Minibinder variants against an Archangiaceae Suppressor of fused-like protein

The target is a Suppressor of fused-like domain-containing protein from Archangiaceae.

Target sequence: MLPSKEDLIATVRKYYNSSNAFMFTTEPSPETKRHDDIWKQWIAHMEPWYAFRDELRSALPDYTIGETYPSMDGGPRCMVYLPKESWFPQSNWDVVGCVSLLAPVYFVYGVEWDYIDGRRQNFRASFEQPPPNMAWPDQVVAMTIEKMFGFSAFPRELAETPVPLYAGLLEPSETTLFHTLFTSDPSNIP

Starting binder sequence: VTKEQRLLYLKERAKRNGPIPGEVILEAGYPSQRAKEDVRFLIEEGYDPKKFYSAEALEIILKAME

Predicted starting complex, target first:
Amino acid sequence: MLPSKEDLIATVRKYYNSSNAFMFTTEPSPETKRHDDIWKQWIAHMEPWYAFRDELRSALPDYTIGETYPSMDGGPRCMVYLPKESWFPQSNWDVVGCVSLLAPVYFVYGVEWDYIDGRRQNFRASFEQPPPNMAWPDQVVAMTIEKMFGFSAFPRELAETPVPLYAGLLEPSETTLFHTLFTSDPSNIP
Amino acid sequence: VTKEQRLLYLKERAKRNGPIPGEVILEAGYPSQRAKEDVRFLIEEGYDPKKFYSAEALEIILKAME
Repeated sequence: MLPSKEDLIATVRKYYNSSNAFMFTTEPSPETKRHDDIWKQWIAHMEPWYAFRDELRSALPDYTIGETYPSMDGGPRCMVYLPKESWFPQSNWDVVGCVSLLAPVYFVYGVEWDYIDGRRQNFRASFEQPPPNMAWPDQVVAMTIEKMFGFSAFPRELAETPVPLYAGLLEPSETTLFHTLFTSDPSNIP
Repeated sequence: VTKEQRLLYLKERAKRNGPIPGEVILEAGYPSQRAKEDVRFLIEEGYDPKKFYSAEALEIILKAME
């Protein structure tokens, strides 16, 4: 069941400050406490996440599977990387699956980067369709999230909805619904 | 983002023992761009990066910064 835009906005307002950044307060707000508590509970019960990660590795044996779960974000992320021998000089695409802890929604997006002078660089998030060589991993991540967590796909058209809240290092004028539900720093992956 | 904001963010993340363990960095083979920038920032500001990252993770990050 997919929550409405209004429901999602009301939900994220429970977990993020509108008045000041969390890093400038000596006492956490009720919103910050709720956010910390959700992460604390998730970290204490990571067995479903590890099962999901293992399932991805099994389904995508030719790829490298990574993960990141910064506790100030809206939820954990998994990544699917091309094996290093398949990297191109330009426009490599990592598939990134976001699973929200705040609402029963997920989102699959991409991080593009170039491989120049032996270094990955020019990292940029993209909400567009993956290139043909990453279309299957994109589908597998989405299908596996739905199978194992029962979450609904977050609509791309809602991603840039403004939500004037302090998420991560973003000012309220920069913050969108995507940033609060999933990650304030989408291009930053391992 | 000011230097003060960035430093306070990194301190809070370290307090929460960040959710990216060294094994995730090792499996991917490379640290994030943000991890390299943050370690450089910490060193330049006179902080010990070993207080913000596991030894295993820091080894990978420092290698990637060269």

All structures and changes in binding are computational predictions, and none has been checked by measurement.

1. L8M/Y30W changes two positions in the starting design: L8, in the first helix, rests against target M23 and F24, while loop residue Y30 hydrogen-bonds to target K84 and touches W87 and R120. The predicted effect on binding is strongly positive, and this variant becomes the current lead. M8 has no stable contact in this model, whereas W30 lies against target Y81, W87 and P190, and binder I25 gains contact with target G66, Y81 and P190. The larger indole probably suits this aromatic and proline surface, although neither replacement is tested alone.

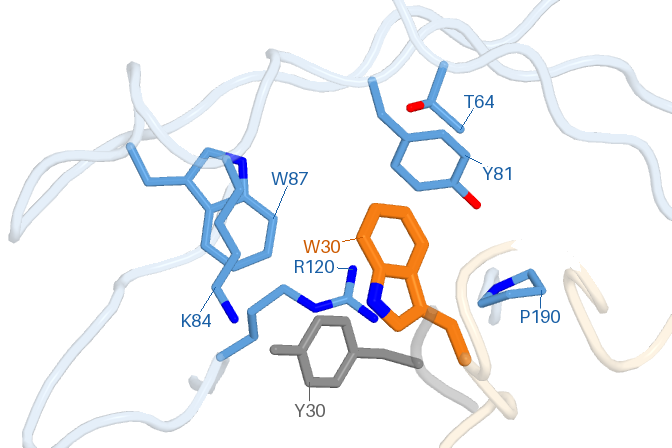
Y30W among target Y81, K84, W87, R120 and P190, with the old side chain in gray, the new one in orange and target residues in blue. These views use one predicted model apiece and draw its polar contacts as dashes; some don't hold up in repeat predictions, and the text doesn't count them.

2. R16V/N17K alters the first helix, where R16 forms a salt bridge with target D36, hydrogen-bonds to the S71 backbone and touches M72, and binder N17 hydrogen-bonds to target S71. According to the prediction, the pair makes the binder worse at holding the target, so it is dropped. The binder shifts, both new residues meet target F24 instead, and binder Y9 loses target M72. The lost polar contacts may have been positioning the helix.

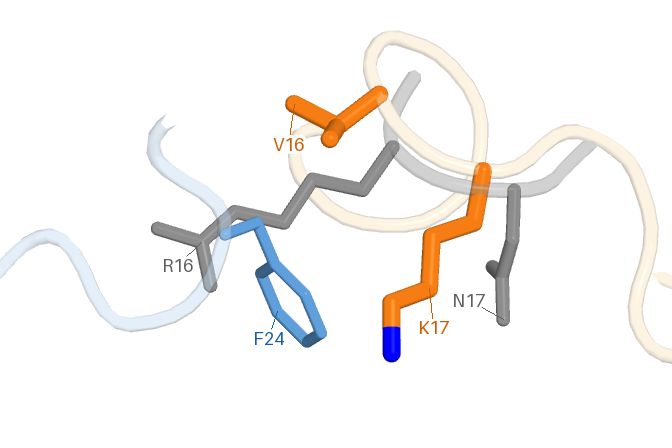
R16V/N17K near target F24, with the old binder laid onto the new pose.

3. A28L enlarges a loop alanine that has no consistent target contact in the current lead. Judged against that lead, the modelled effect on binding is an improvement, and the replacement is carried forward. L28 reaches T64 on a target strand, and binder W30 picks up target R120. Leucine plausibly covers surface that alanine is too short to reach.

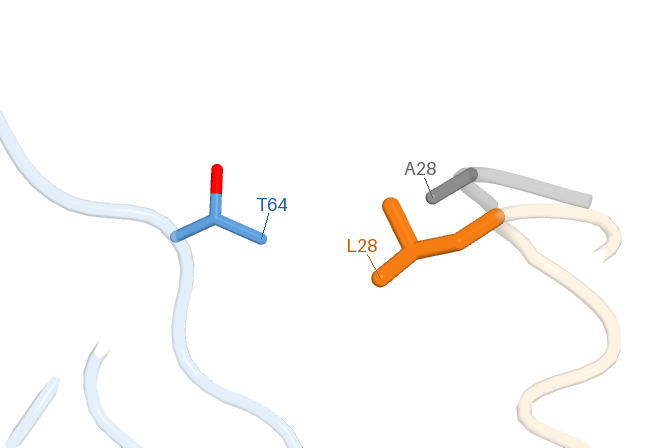
A28L beside target T64.

4. I25D puts a charge at a loop position where isoleucine sits against target Y81 and P190. Compared with the current lead, it is predicted to enhance affinity, and it joins L8M/A28L/Y30W in the lead. D25 still touches target P190 and adds a hydrogen bond to the backbone of target E67. Binder E23 gains target P70, while W30 loses target R120. The carboxylate may fasten the loop to the target strand, which a hydrocarbon side chain cannot do by hydrogen bonding.

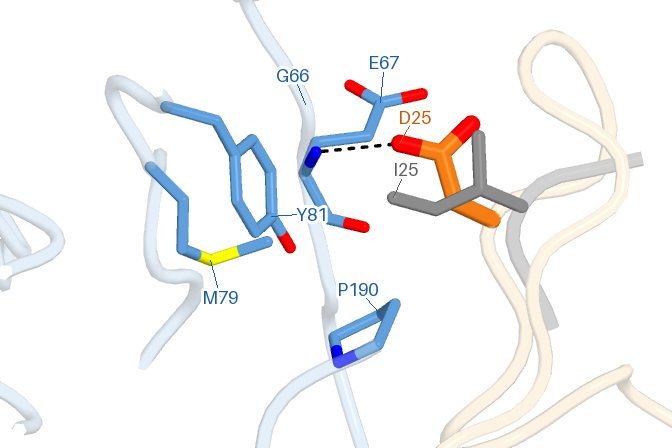
I25D with target G66, E67, M79, Y81 and P190.

5. G22S adds a side chain to a loop glycine whose backbone hydrogen-bonds to target T68. Placed in the current lead, it shifts computed binding very unfavorably and is not kept. S22 makes no lasting contact, the binder moves, and its R16 and N17 lose or exchange partners. The loop may need a backbone conformation that glycine adopts more readily than serine.

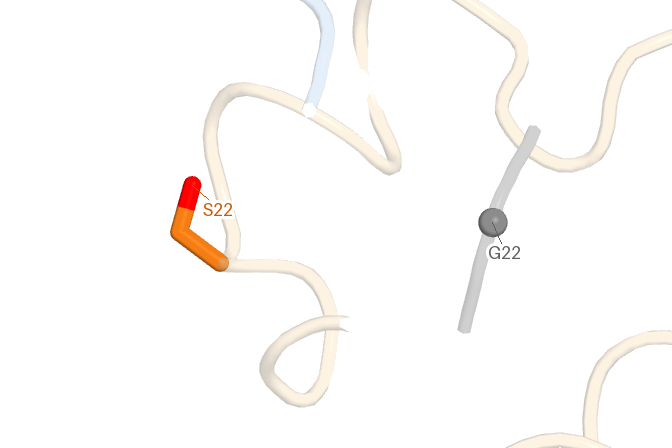
G22S with the old binder laid onto the new pose and no target residue close enough to be drawn.

6. L28A returns alanine to the loop position where leucine touches target T64. The predicted effect on binding is negative, so leucine stays. A28 only grazes target T64 and Y81, and binder E23 loses target P70. A new hydrogen bond from binder D25 to target Y81 apparently does not compensate. Together with variant 3, this suggests that position 28 needs enough nonpolar bulk to reach the strand.

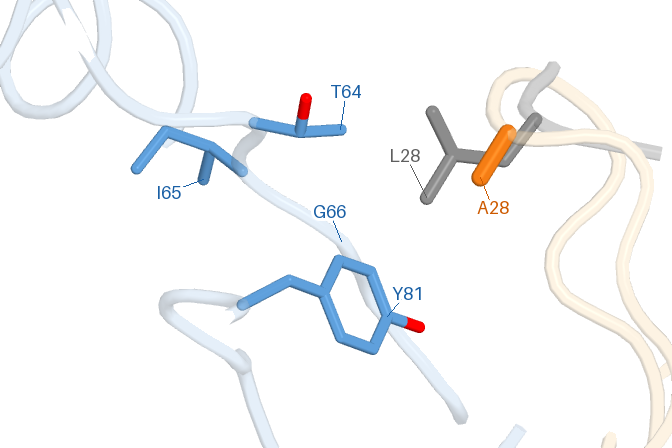
L28A with target T64, I65, G66 and Y81.

7. R13W puts a large aromatic group in the first helix, where arginine lies against target M72. According to the prediction, the binder becomes worse at holding the target, and the current lead stands. W13 touches target S71 and M72, but binder N17 loses its hydrogen bond to S71, and binder R16 leaves target T32 and D36 for F22. The rigid ring probably disturbs its neighbors more than its added packing is worth.

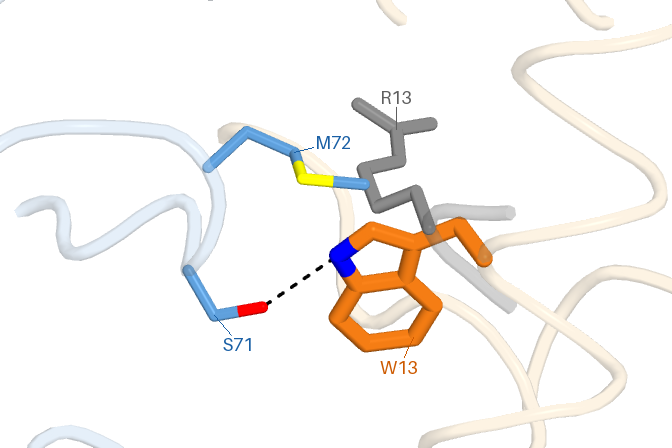
R13W beside target S71 and M72.

8. Y9F/R13H changes two residues of the first helix: Y9 contacts target M72, G168 and L169, and R13 also contacts M72. Judged against the current lead, the computed effect is a reduction in binding, and neither replacement is retained. F9 keeps the tyrosine's partners and adds target F22, while H13 keeps M72 and hydrogen-bonds to target S71. These contacts do not explain the result, and the cost cannot be assigned to either replacement.

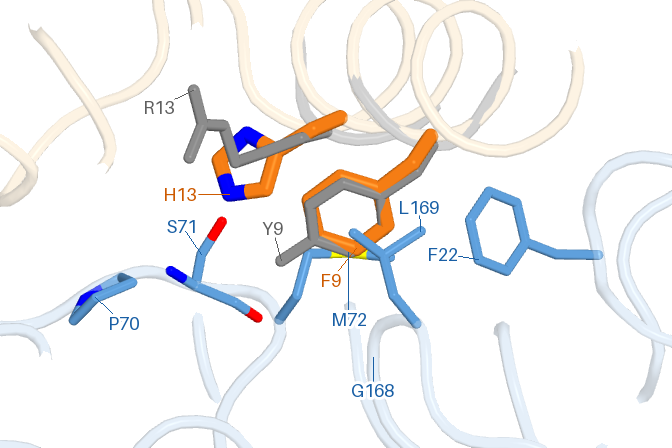
Y9F/R13H with target F22, S71, M72, G168 and L169.

9. L28I moves the branch point of the loop side chain that rests on target T64. It is predicted to preserve affinity at about the level of the current lead, which keeps leucine. I28 touches both target T64 and Y81. Sufficient nonpolar reach seems to matter more here than the exact branching.

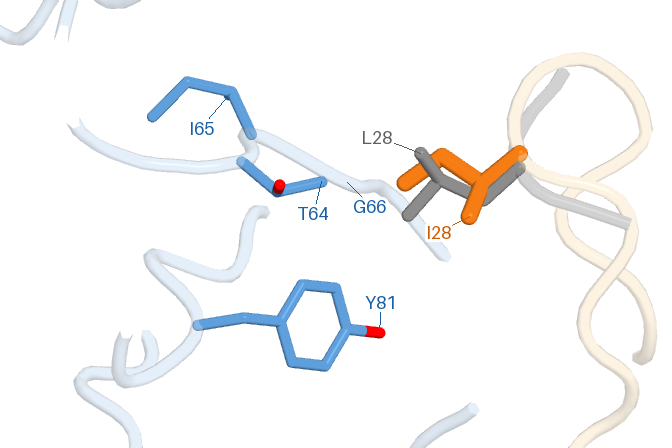
L28I with target T64, I65, G66 and Y81.

10. R16V/L28P replaces the helix arginine, which now touches target T32, D36 and M72 and hydrogen-bonds to H35, along with the loop leucine on target T64. In the current lead, the pair produces a large unfavorable shift in predicted binding and is set aside. V16 touches target P28 and D36, while the binder's new proline finds no stable partner. The binder repositions, and its M8, Y9 and N17 lose target F24, M72 and S71, respectively. Both replacements may contribute, since valine lacks arginine's reach and proline constrains the loop, but neither is tested alone.

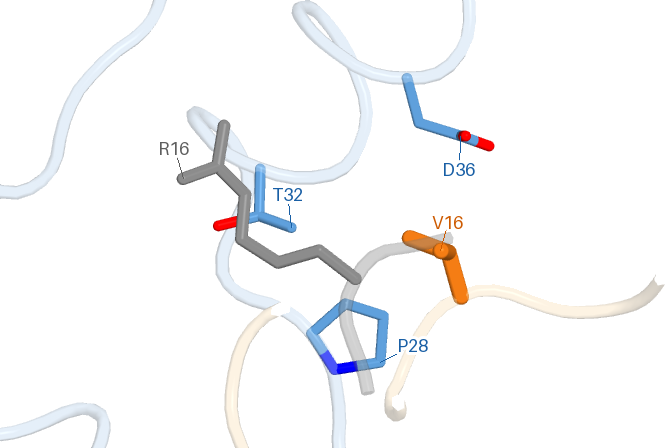
R16V near target P28, T32 and D36, with the old binder laid onto the new pose.

11. E27D shortens an acidic loop residue that forms salt bridges with target R53 and R57. The modelled effect on binding is roughly neutral, and the current lead keeps glutamate. D27 pairs with R57 alone, which suggests that the bridge to R53 adds little as long as an acid still meets R57.

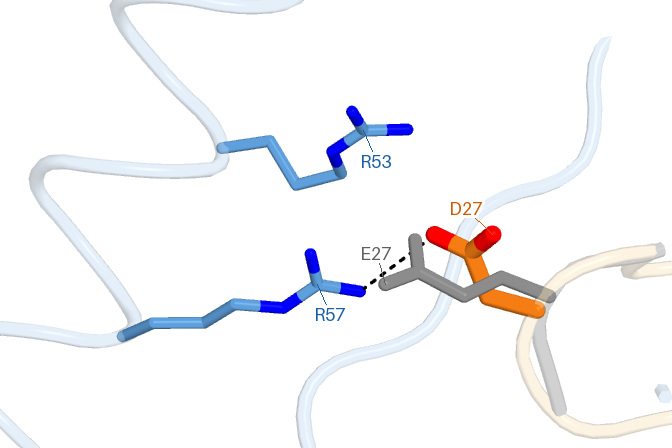
E27D with target R53 and R57.

12. Q33M changes a residue in the second helix that only brushes target R120, F123, N188 and I189. According to the prediction, the binder is not appreciably better or worse at holding the target, so glutamine remains. M33 settles against target F123, while binder M8 loses target F24 and binder R16 loses target T32. The new packing may be too peripheral to matter, or may be offset by those losses.

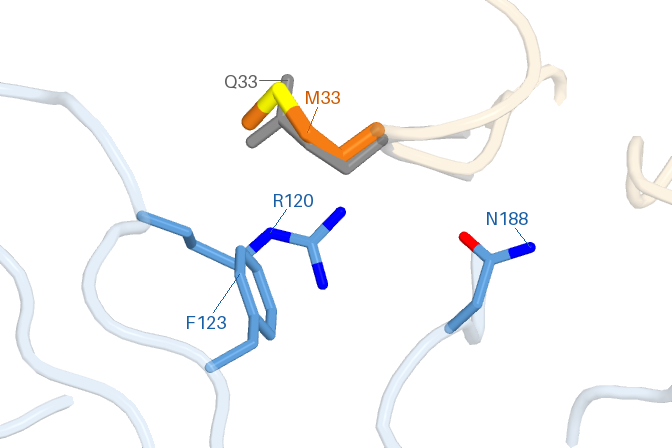
Q33M with target R120, F123 and N188.

13. E23M removes the charge from a binder loop residue that lies against target P70. Judged against the current lead, the expected effect on binding is about neutral, and the replacement is not adopted. The methionine also rests on P70, and binder Q33 gains hydrogen bonds to the backbone of target I189. Contact with the proline ring probably relies on the aliphatic stretch that both side chains share.

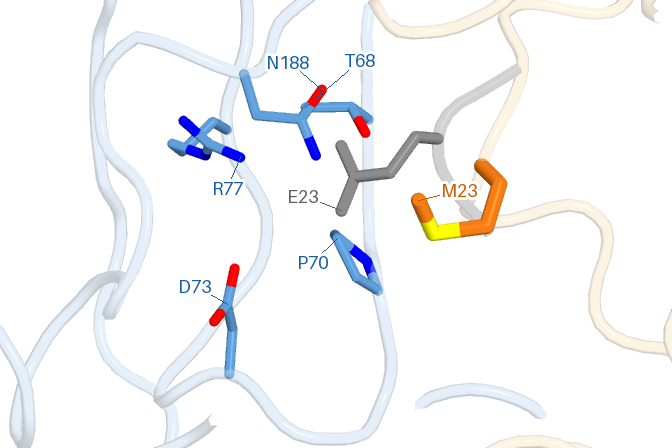
E23M with target T68, P70, D73, R77 and N188.

14. R13P/E27D replaces the helix arginine on target M72 and shortens the loop glutamate that bridges target R53 and R57. Compared with the current lead, it is predicted to reduce affinity and is not carried forward. P13 still touches M72 and D27 keeps R57, but binder D25 now lies near the like charge of target E67. Because E27D alone is about neutral, R13P is the likelier cause, perhaps because proline lacks the backbone NH that helps hold a helix together.

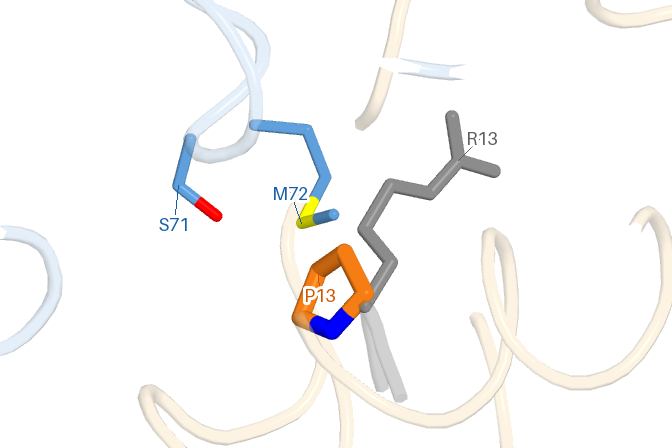
R13P beside target S71 and M72.

15. D25N substitutes an amide for the loop carboxylate that hydrogen-bonds to the backbone of target E67, in a residue that also touches target P190. Placed in the current lead, it shifts computed binding unfavorably, so aspartate stays. N25 retains P190 but loses the hydrogen bond, and binder E23 loses target P70. The charged carboxylate is probably the better acceptor, consistent with aspartate also outranking isoleucine here.

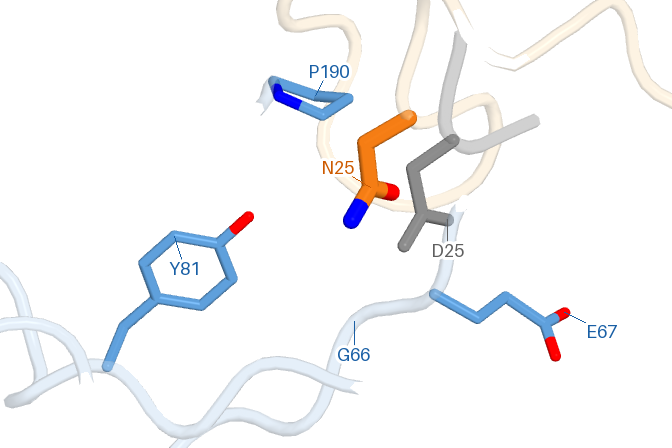
D25N with target G66, E67, Y81 and P190.

The best design overall is variant 4, which carries L8M/I25D/A28L/Y30W. It is predicted to bind far better than the starting design, and its interface is modelled with confidence.

Final binder sequence: VTKEQRLMYLKERAKRNGPIPGEVDLELGWPSQRAKEDVRFLIEEGYDPKKFYSAEALEIILKAME

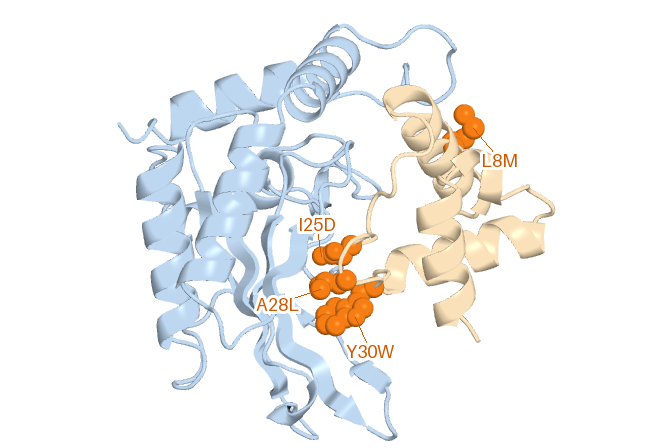
The final complex, with the target in pale blue, the binder in pale orange and the side chains of L8M/I25D/A28L/Y30W as orange spheres.

The predictions favor a binder that engages this target through both its first helix and the long loop that follows. In the loop, they favor glycine at 22 for the backbone hydrogen bond to target T68, aspartate at 25 for the backbone of target E67, and leucine or isoleucine at 28 against target T64. Tryptophan at 30 lies on target Y81 and P190, though its benefit is seen only together with methionine at 8. Either acid serves at 27 opposite target R57, and positions 23 and 33 accept methionine without gain. Binder S32 and R34 hydrogen-bond to target N188, and R34 pairs with target D185, but neither is varied.

In the first helix, the predictions favor keeping Y9 and R13 against target M72, R16 by target H35 and D36, and N17 on target S71, although only position 13 is tested alone. They disfavor tryptophan or proline at 13, serine at 22, isoleucine or asparagine at 25, alanine at 28, and the pairs Y9F/R13H, R16V/N17K and R16V/L28P. Every variant that displaces the binder is predicted to bind more weakly, and added contacts alone do not reliably signal a gain.